Client: The target's only tryptophan sits on a helix at the site my nanobody is meant to cover. The target is a UPF0033 domain-containing protein with this sequence: MTTDTTTIQVHQELDVRGLNCPMPLVKARQAIVKLDVGQVLKVISTDRGSVKDFQGWTKAANNVTLLAQSEAPGPDGKTLYLHYVQRTK

The starting nanobody is: QVQLQESGGGLVQAGGSLRLSCAASERLSSIDAIGWYRQAPGKEREFVATIFWDGLTFYADSVKGRFTISRDNAKNTVYLQMNSLKPEDTAVYYCAAVALEYDDFYMYWGQGTQVTVSS

Predicted starting complex, target first:
Amino acid sequence: MTTDTTTIQVHQELDVRGLNCPMPLVKARQAIVKLDVGQVLKVISTDRGSVKDFQGWTKAANNVTLLAQSEAPGPDGKTLYLHYVQRTK
Amino acid sequence: QVQLQESGGGLVQAGGSLRLSCAASERLSSIDAIGWYRQAPGKEREFVATIFWDGLTFYADSVKGRFTISRDNAKNTVYLQMNSLKPEDTAVYYCAAVALEYDDFYMYWGQGTQVTVSS
Repeated sequence: MTTDTTTIQVHQELDVRGLNCPMPLVKARQAIVKLDVGQVLKVISTDRGSVKDFQGWTKAANNVTLLAQSEAPGPDGKTLYLHYVQRTK
Repeated sequence: QVQLQESGGGLVQAGGSLRLSCAASERLSSIDAIGWYRQAPGKEREFVATIFWDGLTFYADSVKGRFTISRDNAKNTVYLQMNSLKPEDTAVYYCAAVALEYDDFYMYWGQGTQVTVSS
């Protein structure tokens, strides 16, 4: 995964901070089907496990692509795990 | 509201196998994710495995390759096949389901079933 996300046009953000597996993925999967094809969902998580979960989801599913993942410092000192998912079908 | 009933727990020797069952009160197709969590004495509850409504599965690293989650939609039942069991797998295993209610997701828990792996 690249960490260069400054050029990605984001169409919707989903804040799942404080939620643990499987909730970030459950909410992201519901949010993605509400987007138009081609649109990008930015998911903001504090769960380190979400990194592998989003990779697993987007590899197995045929309607999404994982464009990027990155980490950022959060306002409370917790690491943010950012997932950029594009709806493809 | 989703009601969950676990079964299949018990005592097993290290290296052995056990299959847990979780019967749901709702059709599995109306449940967004259903899976297993465990809590050992003195530890926090941890994720084990989940299966989504479309059949996609996820596993904790500590059980990957040894545990398999599956489902039988006709019986509204999810299974956890546990192979190559280790004493470290000893815990109360909880079935949990995530379902959308109105405009938010809720998590529903079973009562738990004890799994004890002896050396």

Consultant: Every structure and effect on binding here is computed, not measured. Numbering runs sequentially along each chain, without an antibody scheme.

Client: Phe58 in the binder's CDR2 lies against the target's Leu25, Asp53, Gly56 and Trp57. What does p.Phe58Asn do?

Consultant: It is predicted to weaken binding, so the starting design stays. No reliable pose emerges, but a small polar amide is probably a poor partner for this largely nonpolar patch.

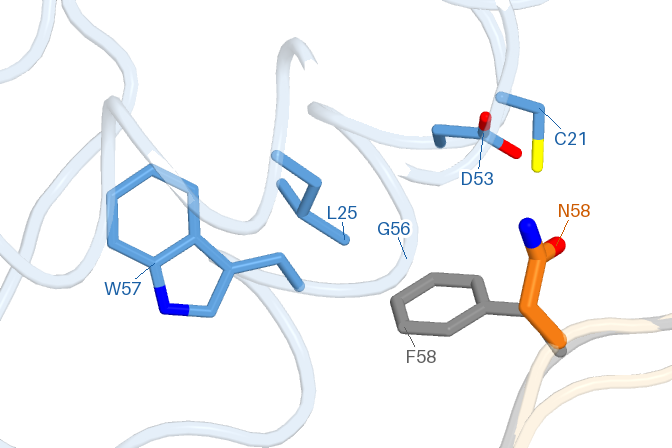
The p.Phe58Asn variant is laid onto the earlier pose, with the old side chain gray, the new one orange, and target Leu25, Asp53, Gly56 and Trp57 blue. Dashes in these pictures mark polar contacts in a single prediction; some don't hold up in repeat predictions, and the text doesn't count them.

Client: And replacing the same ring through p.Phe58Leu?

Consultant: That is expected to help, and it becomes the running best. Leucine keeps the target's Leu25 and Asp53 while letting go of Gly56 and Trp57. The position seems to suit a hydrophobic side chain less bulky than a ring.

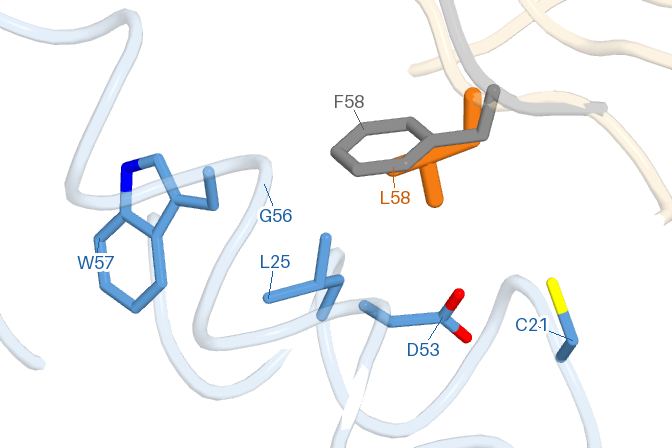
Binder mutation p.Phe58Leu is shown with target Leu25, Asp53, Gly56 and Trp57.

Client: The binder's Phe52, also in CDR2, rests on Leu25, Val26 and Arg29 of a target helix. What about p.Phe52Gly?

Consultant: Binding is predicted to weaken greatly, so Phe52 stays. The variant cannot be placed with confidence. Removing the side chain presumably leaves that helix face uncovered, and glycine may also loosen the loop.

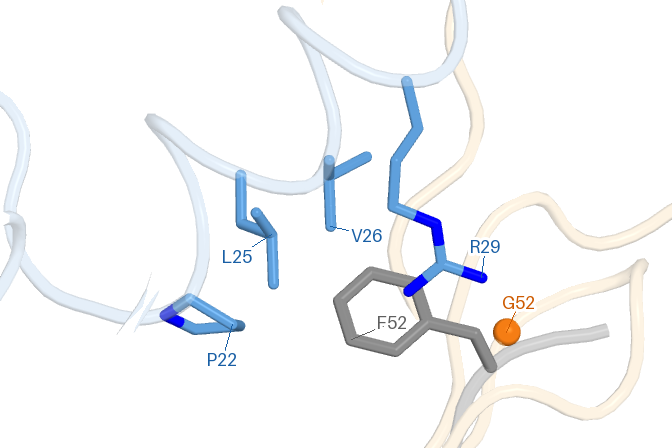
Binder mutation p.Phe52Gly appears beside target Pro22, Leu25, Val26 and Arg29.

Client: One variant pairs p.Asp32Glu in CDR1 with p.Leu56Phe in CDR2. Beforehand, Asp32 only grazes the target's Val26, while Leu56 touches its Arg29 and Trp57.

Consultant: Together they are predicted to strengthen binding, and both join the running best. Glu32 reaches the target's Val26 and forms a salt bridge with Arg29. Phe56 spreads over the target's Leu25, Gly56, Trp57 and Ala60, where the small glycine and alanine plausibly leave room for a flat ring. Either mutation, or both, could account for the gain.

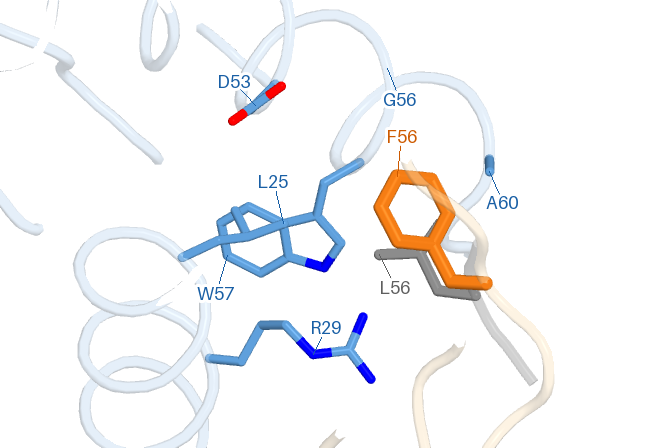
Binder mutation p.Leu56Phe is drawn among target Leu25, Arg29, Gly56, Trp57 and Ala60.

Client: Ala33 in CDR1 has no consistent contact with the target. How does p.Ala33Pro fare?

Consultant: Predicted binding is about the same, and the mutation is not kept. Proline meets the target's Val26, binder Phe47 and Leu58 reach its Pro22, and binder Leu100 reaches its Gln30. However, binder Val98 leaves target Val26, and binder Asp104 loses its salt bridge to target Lys27. The gains and losses may cancel.

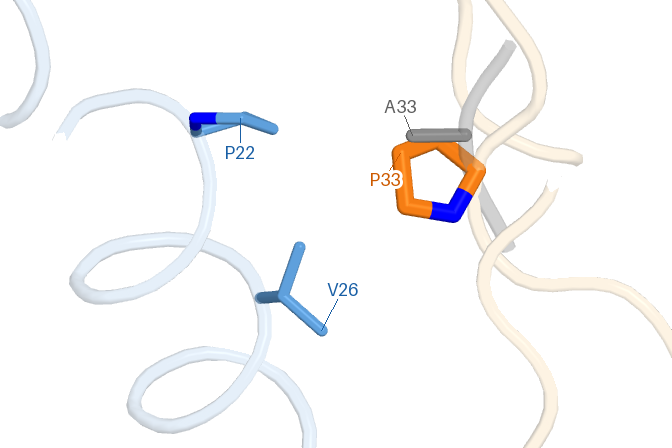
Binder mutation p.Ala33Pro is shown near target Pro22 and Val26.

Client: The binder's Leu58 touches target Leu25 and Asp53. What if p.Leu58Phe restores the original ring?

Consultant: That is expected to hurt badly, so leucine stays. The ring regains the target's Gly56, but binder Phe56 loses that contact, and both it and binder Phe52 lose target Leu25. Three rings probably crowd one another on this patch.

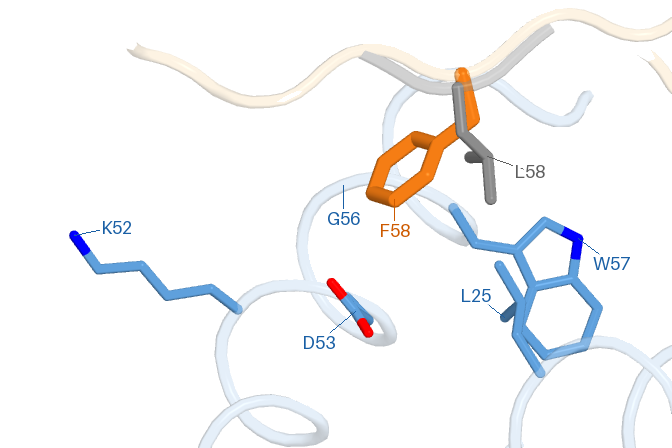
For p.Leu58Phe, the old binder is laid onto the new pose beside target Leu25, Asp53, Gly56 and Trp57.

Client: The binder's Phe56 covers target Leu25, Gly56, Trp57 and Ala60. What happens with p.Phe56Gly?

Consultant: It is predicted to weaken binding sharply and is dropped. Glycine makes no lasting contact. In CDR3, Phe105 gains target Lys27, but Val98 loses target Val26 and Asp104 loses its salt bridge. The likeliest cost is the missing ring, which spans two target helices.

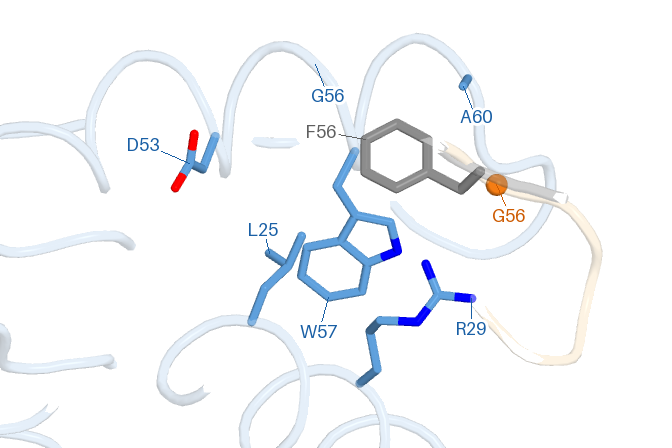
Binder mutation p.Phe56Gly appears with target Leu25, Gly56, Trp57 and Ala60.

Client: Suppose p.Phe52Ile comes with p.Phe56Gln, replacing both the ring on target Leu25, Val26 and Arg29 and the ring beside target Trp57.

Consultant: The pair is expected to hurt, and neither is kept. Ile52 only brushes target Pro22 and Leu25, and Gln56 skims target Gly56, Trp57 and Ala60. The binder's Trp53 and Ala33 pick up contacts nearby, but its Asp54 loses a salt bridge to target Arg29 and its Leu58 leaves target Leu25. Looser packing seems responsible, though the blame cannot be divided.

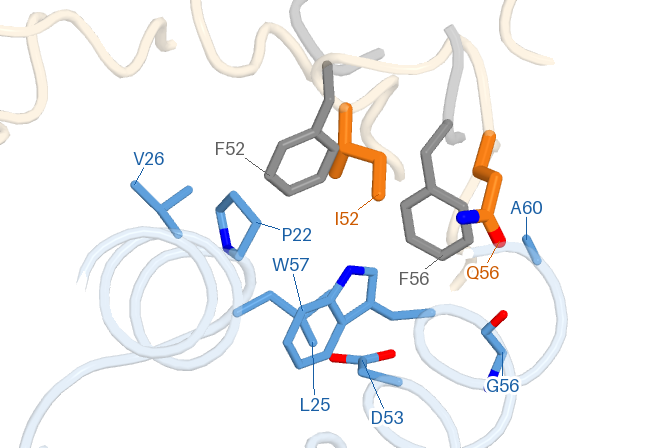
Binder mutations p.Phe52Ile and p.Phe56Gln are shown with target Pro22, Leu25, Gly56, Trp57 and Ala60.

Client: Thr50 in CDR2 sits against target Pro22. How about p.Thr50Val with p.Phe56Glu, again replacing the ring beside target Trp57?

Consultant: This variant is predicted to weaken binding greatly, so the running best holds. Val50 has no stable contact, while Glu56 pairs with target Arg29 and touches Ala61. Binder Met107 gains target Pro22, and binder Leu58 loses target Leu25. An extra salt bridge apparently cannot repay the packing lost across the two positions.

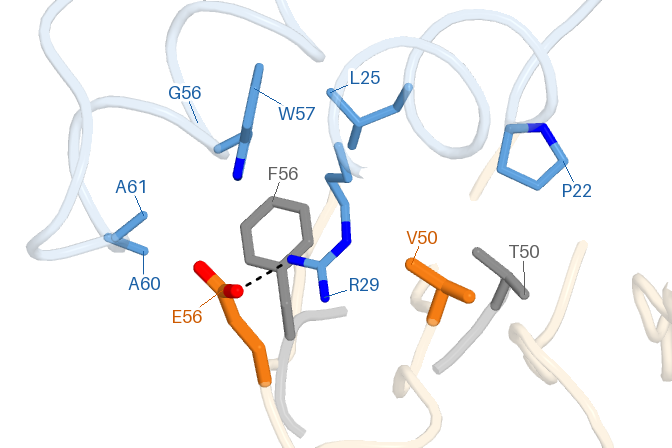
Binder mutations p.Thr50Val and p.Phe56Glu are drawn with target Pro22, Leu25, Arg29, Trp57 and Ala61.

Client: Asp54 in CDR2 forms a salt bridge with target Arg29. What does p.Asp54Ser do?

Consultant: It is expected to hurt a great deal, and aspartate stays. Serine hardly reaches the arginine, although binder Met107 gains target Pro22. A short, neutral hydroxyl is probably no substitute for the charge pair.

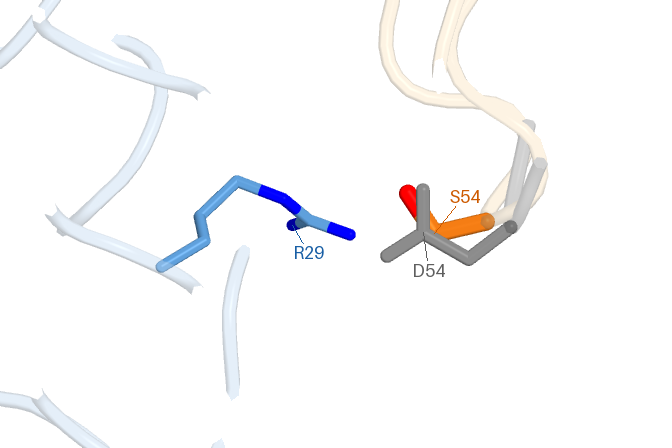
Binder mutation p.Asp54Ser is shown beside target Arg29.

Client: Tyr59 in CDR2 makes no lasting target contact. And p.Tyr59Glu?

Consultant: Binding is predicted to be essentially unchanged, so tyrosine remains. Glutamate finds no partner either, which probably explains the indifference.

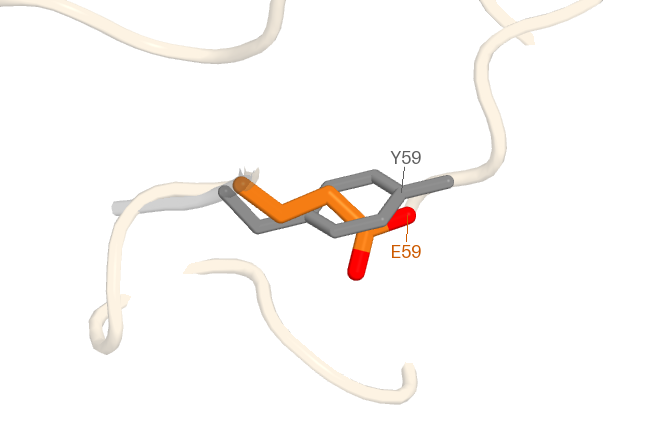
Binder mutation p.Tyr59Glu is shown with no target residue close enough to draw.

Client: Take p.Phe52Glu with p.Val98Phe. Phe52 lies on target Leu25, Val26 and Arg29, and Val98 in CDR3 on target Met23 and Val26.

Consultant: The combination is predicted to weaken binding severely and is discarded. There is no trustworthy pose to inspect. A charge facing nonpolar residues could be costly, as could the extra bulk in CDR3.

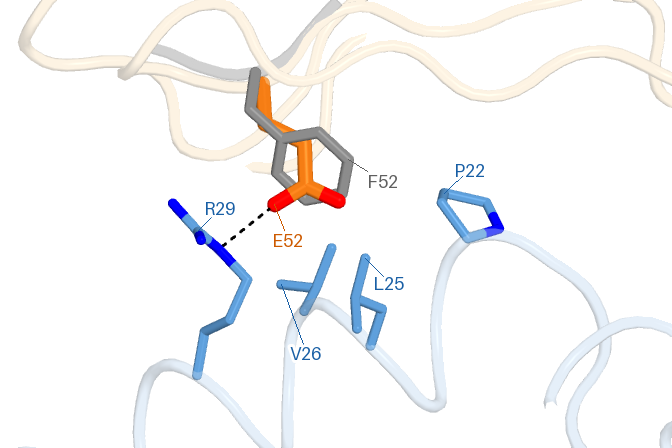
Binder mutation p.Phe52Glu appears with target Pro22, Leu25, Val26 and Arg29.

Client: What about p.Val98Phe alone, at that contact with target Met23 and Val26?

Consultant: It is expected to hurt, though less than the pair, and is not kept. The ring touches target Pro22 and Met23 but misses Val26. Binder Phe47 and Leu58 gain target Pro22, and binder Phe105 gains target Lys27. Meanwhile, binder Glu32 leaves target Val26 and binder Asp104 loses its salt bridge. The ring may be too large to sit where valine does.

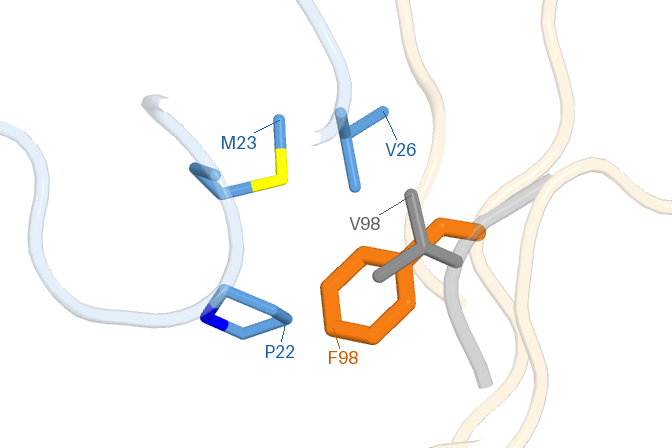
Binder mutation p.Val98Phe is drawn against target Pro22, Met23 and Val26.

Client: And p.Val98Ile, at the same spot?

Consultant: This one is predicted to strengthen binding and enters the running best. Isoleucine holds both Met23 and Val26 on the target. The contacts gained and lost elsewhere match those of the phenylalanine variant, which points to local fit: isoleucine keeps valine's branched shape, and its extra carbon probably fills a little more space.

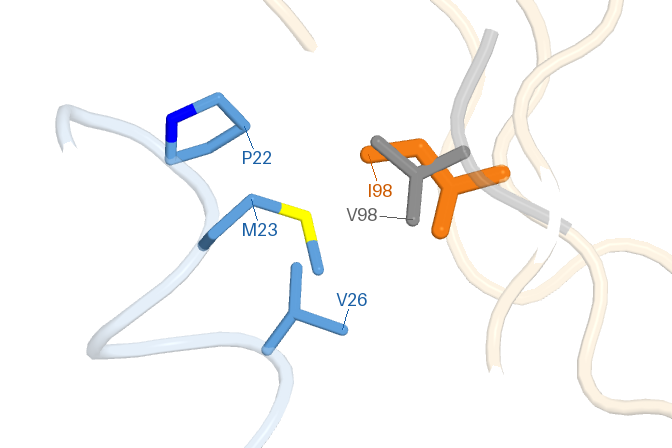
Binder mutation p.Val98Ile is drawn against target Pro22, Met23 and Val26.

Client: Back at the binder's Phe52, on target Leu25, Val26 and Arg29, how does p.Phe52Leu do?

Consultant: It is expected to hurt greatly, so the ring stays. Leucine retains only the target's Arg29. Being hydrophobic seems insufficient here without the breadth to cover all three residues.

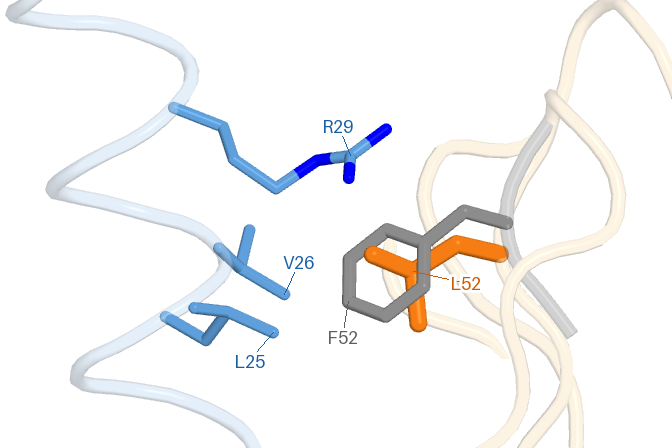
Binder mutation p.Phe52Leu is shown with target Leu25, Val26 and Arg29.

Client: What does p.Asp54Asn do, where the binder's aspartate pairs with target Arg29?

Consultant: Binding is predicted to weaken sharply, and aspartate is retained. Asparagine makes only glancing contact with the arginine. Since it is nearly the same size as aspartate, this and the serine variant suggest that the negative charge matters.

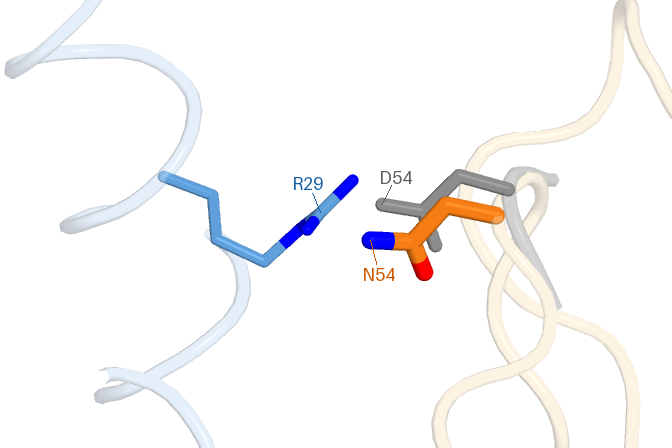
Binder mutation p.Asp54Asn appears beside target Arg29.

Client: In CDR3, Leu100 grazes target Gln30, and Phe105 covers target Met23, Val26, Lys27 and Gln30. What about p.Leu100Tyr with p.Phe105Leu?

Consultant: Little change in binding is expected, and neither is carried forward. Tyr100 lies against target Val26 and Gln30, with hydrogen bonds to the Val26 backbone and to Gln30. Leu105 keeps only target Met23, which binder Ile98 loses. The new ring may make up for the one removed.

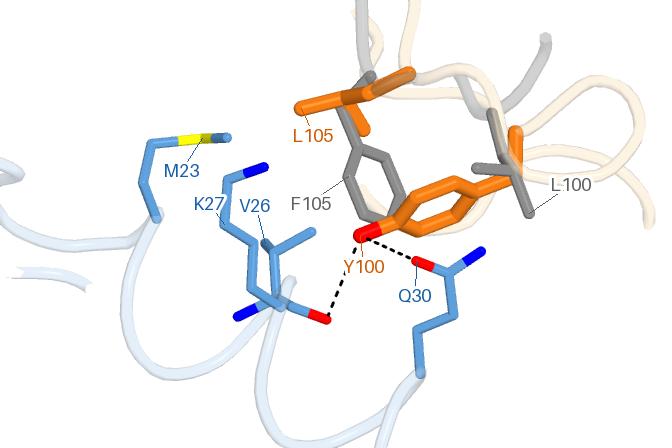
Binder mutations p.Leu100Tyr and p.Phe105Leu are shown with target Met23, Val26, Lys27 and Gln30.

Client: Consider p.Phe52Trp with p.Asp54Glu. Both old residues meet target Arg29, and the ring also covers its Leu25 and Val26.

Consultant: They are predicted to weaken binding, so both are left out. Tryptophan touches the same three residues and glutamate keeps the salt bridge, so the contacts do not explain the result.

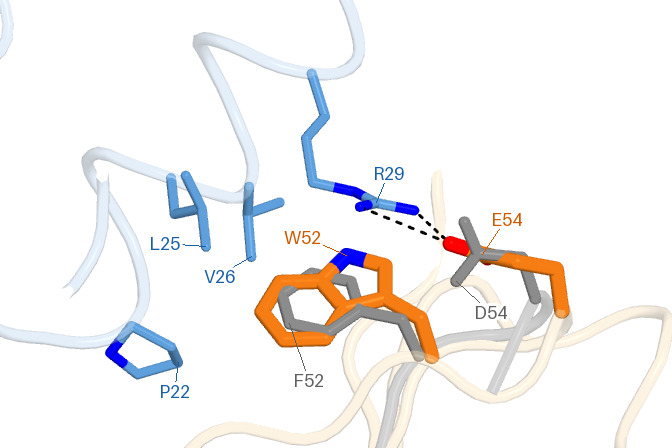
Binder mutations p.Phe52Trp and p.Asp54Glu appear with target Pro22, Leu25, Val26 and Arg29.

Client: The binder's Thr50 rests on target Pro22. What comes of p.Thr50Arg?

Consultant: It is expected to hurt badly, and threonine stays. Arginine still touches the proline, but the binder shifts. Its Phe47 loses target Cys21 and Pro22, and its Phe52 loses target Leu25. Binder Glu32 gains a hydrogen bond to target Gln30, and binder Phe56 reaches target Arg29 and Ala61. The long, charged side chain probably cannot fit without displacing its neighbors.

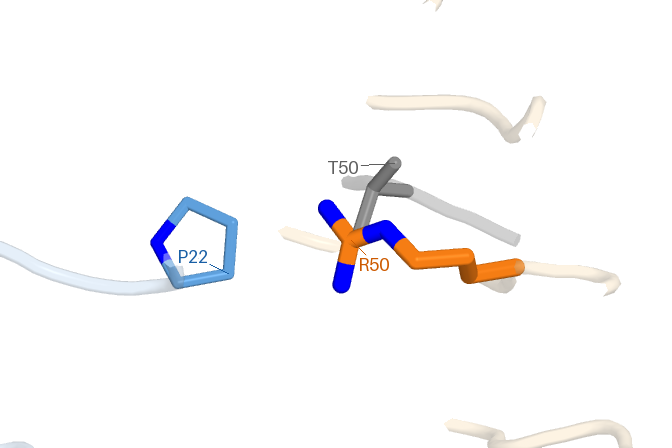
Binder mutation p.Thr50Arg is shown next to target Pro22.

Client: Which design comes out best overall?

Consultant: The one carrying p.Asp32Glu, p.Leu56Phe, p.Phe58Leu and p.Val98Ile. It is predicted to bind far more strongly than the start, and its interface is modelled with confidence. Its sequence is: QVQLQESGGGLVQAGGSLRLSCAASERLSSIEAIGWYRQAPGKEREFVATIFWDGFTLYADSVKGRFTISRDNAKNTVYLQMNSLKPEDTAVYYCAAIALEYDDFYMYWGQGTQVTVSS

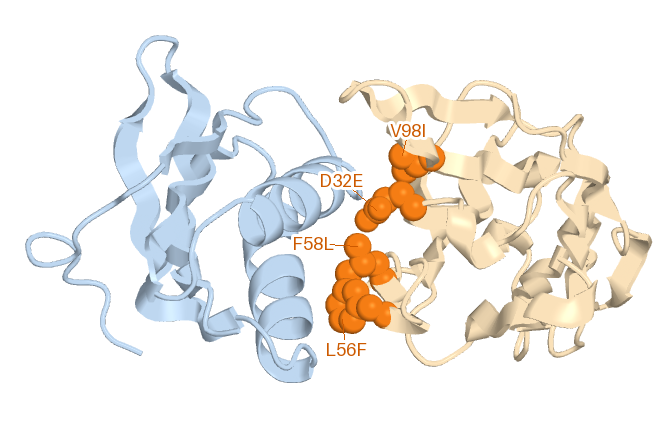
The whole final complex has the target in pale blue and the binder in pale orange, with side chains that differ from the start as orange spheres.

Client: So what does this target want from a binder?

Consultant: The predictions favor a closely fitted hydrophobic core. In CDR2, that means phenylalanine at 52 over target Leu25, Val26 and Arg29, and another at 56 over target Leu25, Gly56, Trp57 and Ala60, with the smaller leucine beside them at 58. The binder's compact Thr50 and framework Phe47 cover target Pro22. In CDR3, isoleucine at 98 suits target Met23 and Val26, and Phe105 extends the cover to target Lys27 and Gln30, though tyrosine at 100 with leucine at 105 does about as well.

Around that core, they favor acidic side chains facing the target's basic ones. The best supported is binder Asp54 against target Arg29, which binder Glu32 also engages. Binder Asp61 and Asp103 pair with target Lys52 and Lys34 respectively, although no variant tests them.

On the binder, the predictions argue against giving up the ring at 52 or 56, neutralizing 54, putting asparagine at 58, or adding bulk with arginine at 50 or phenylalanine at 58 or 98.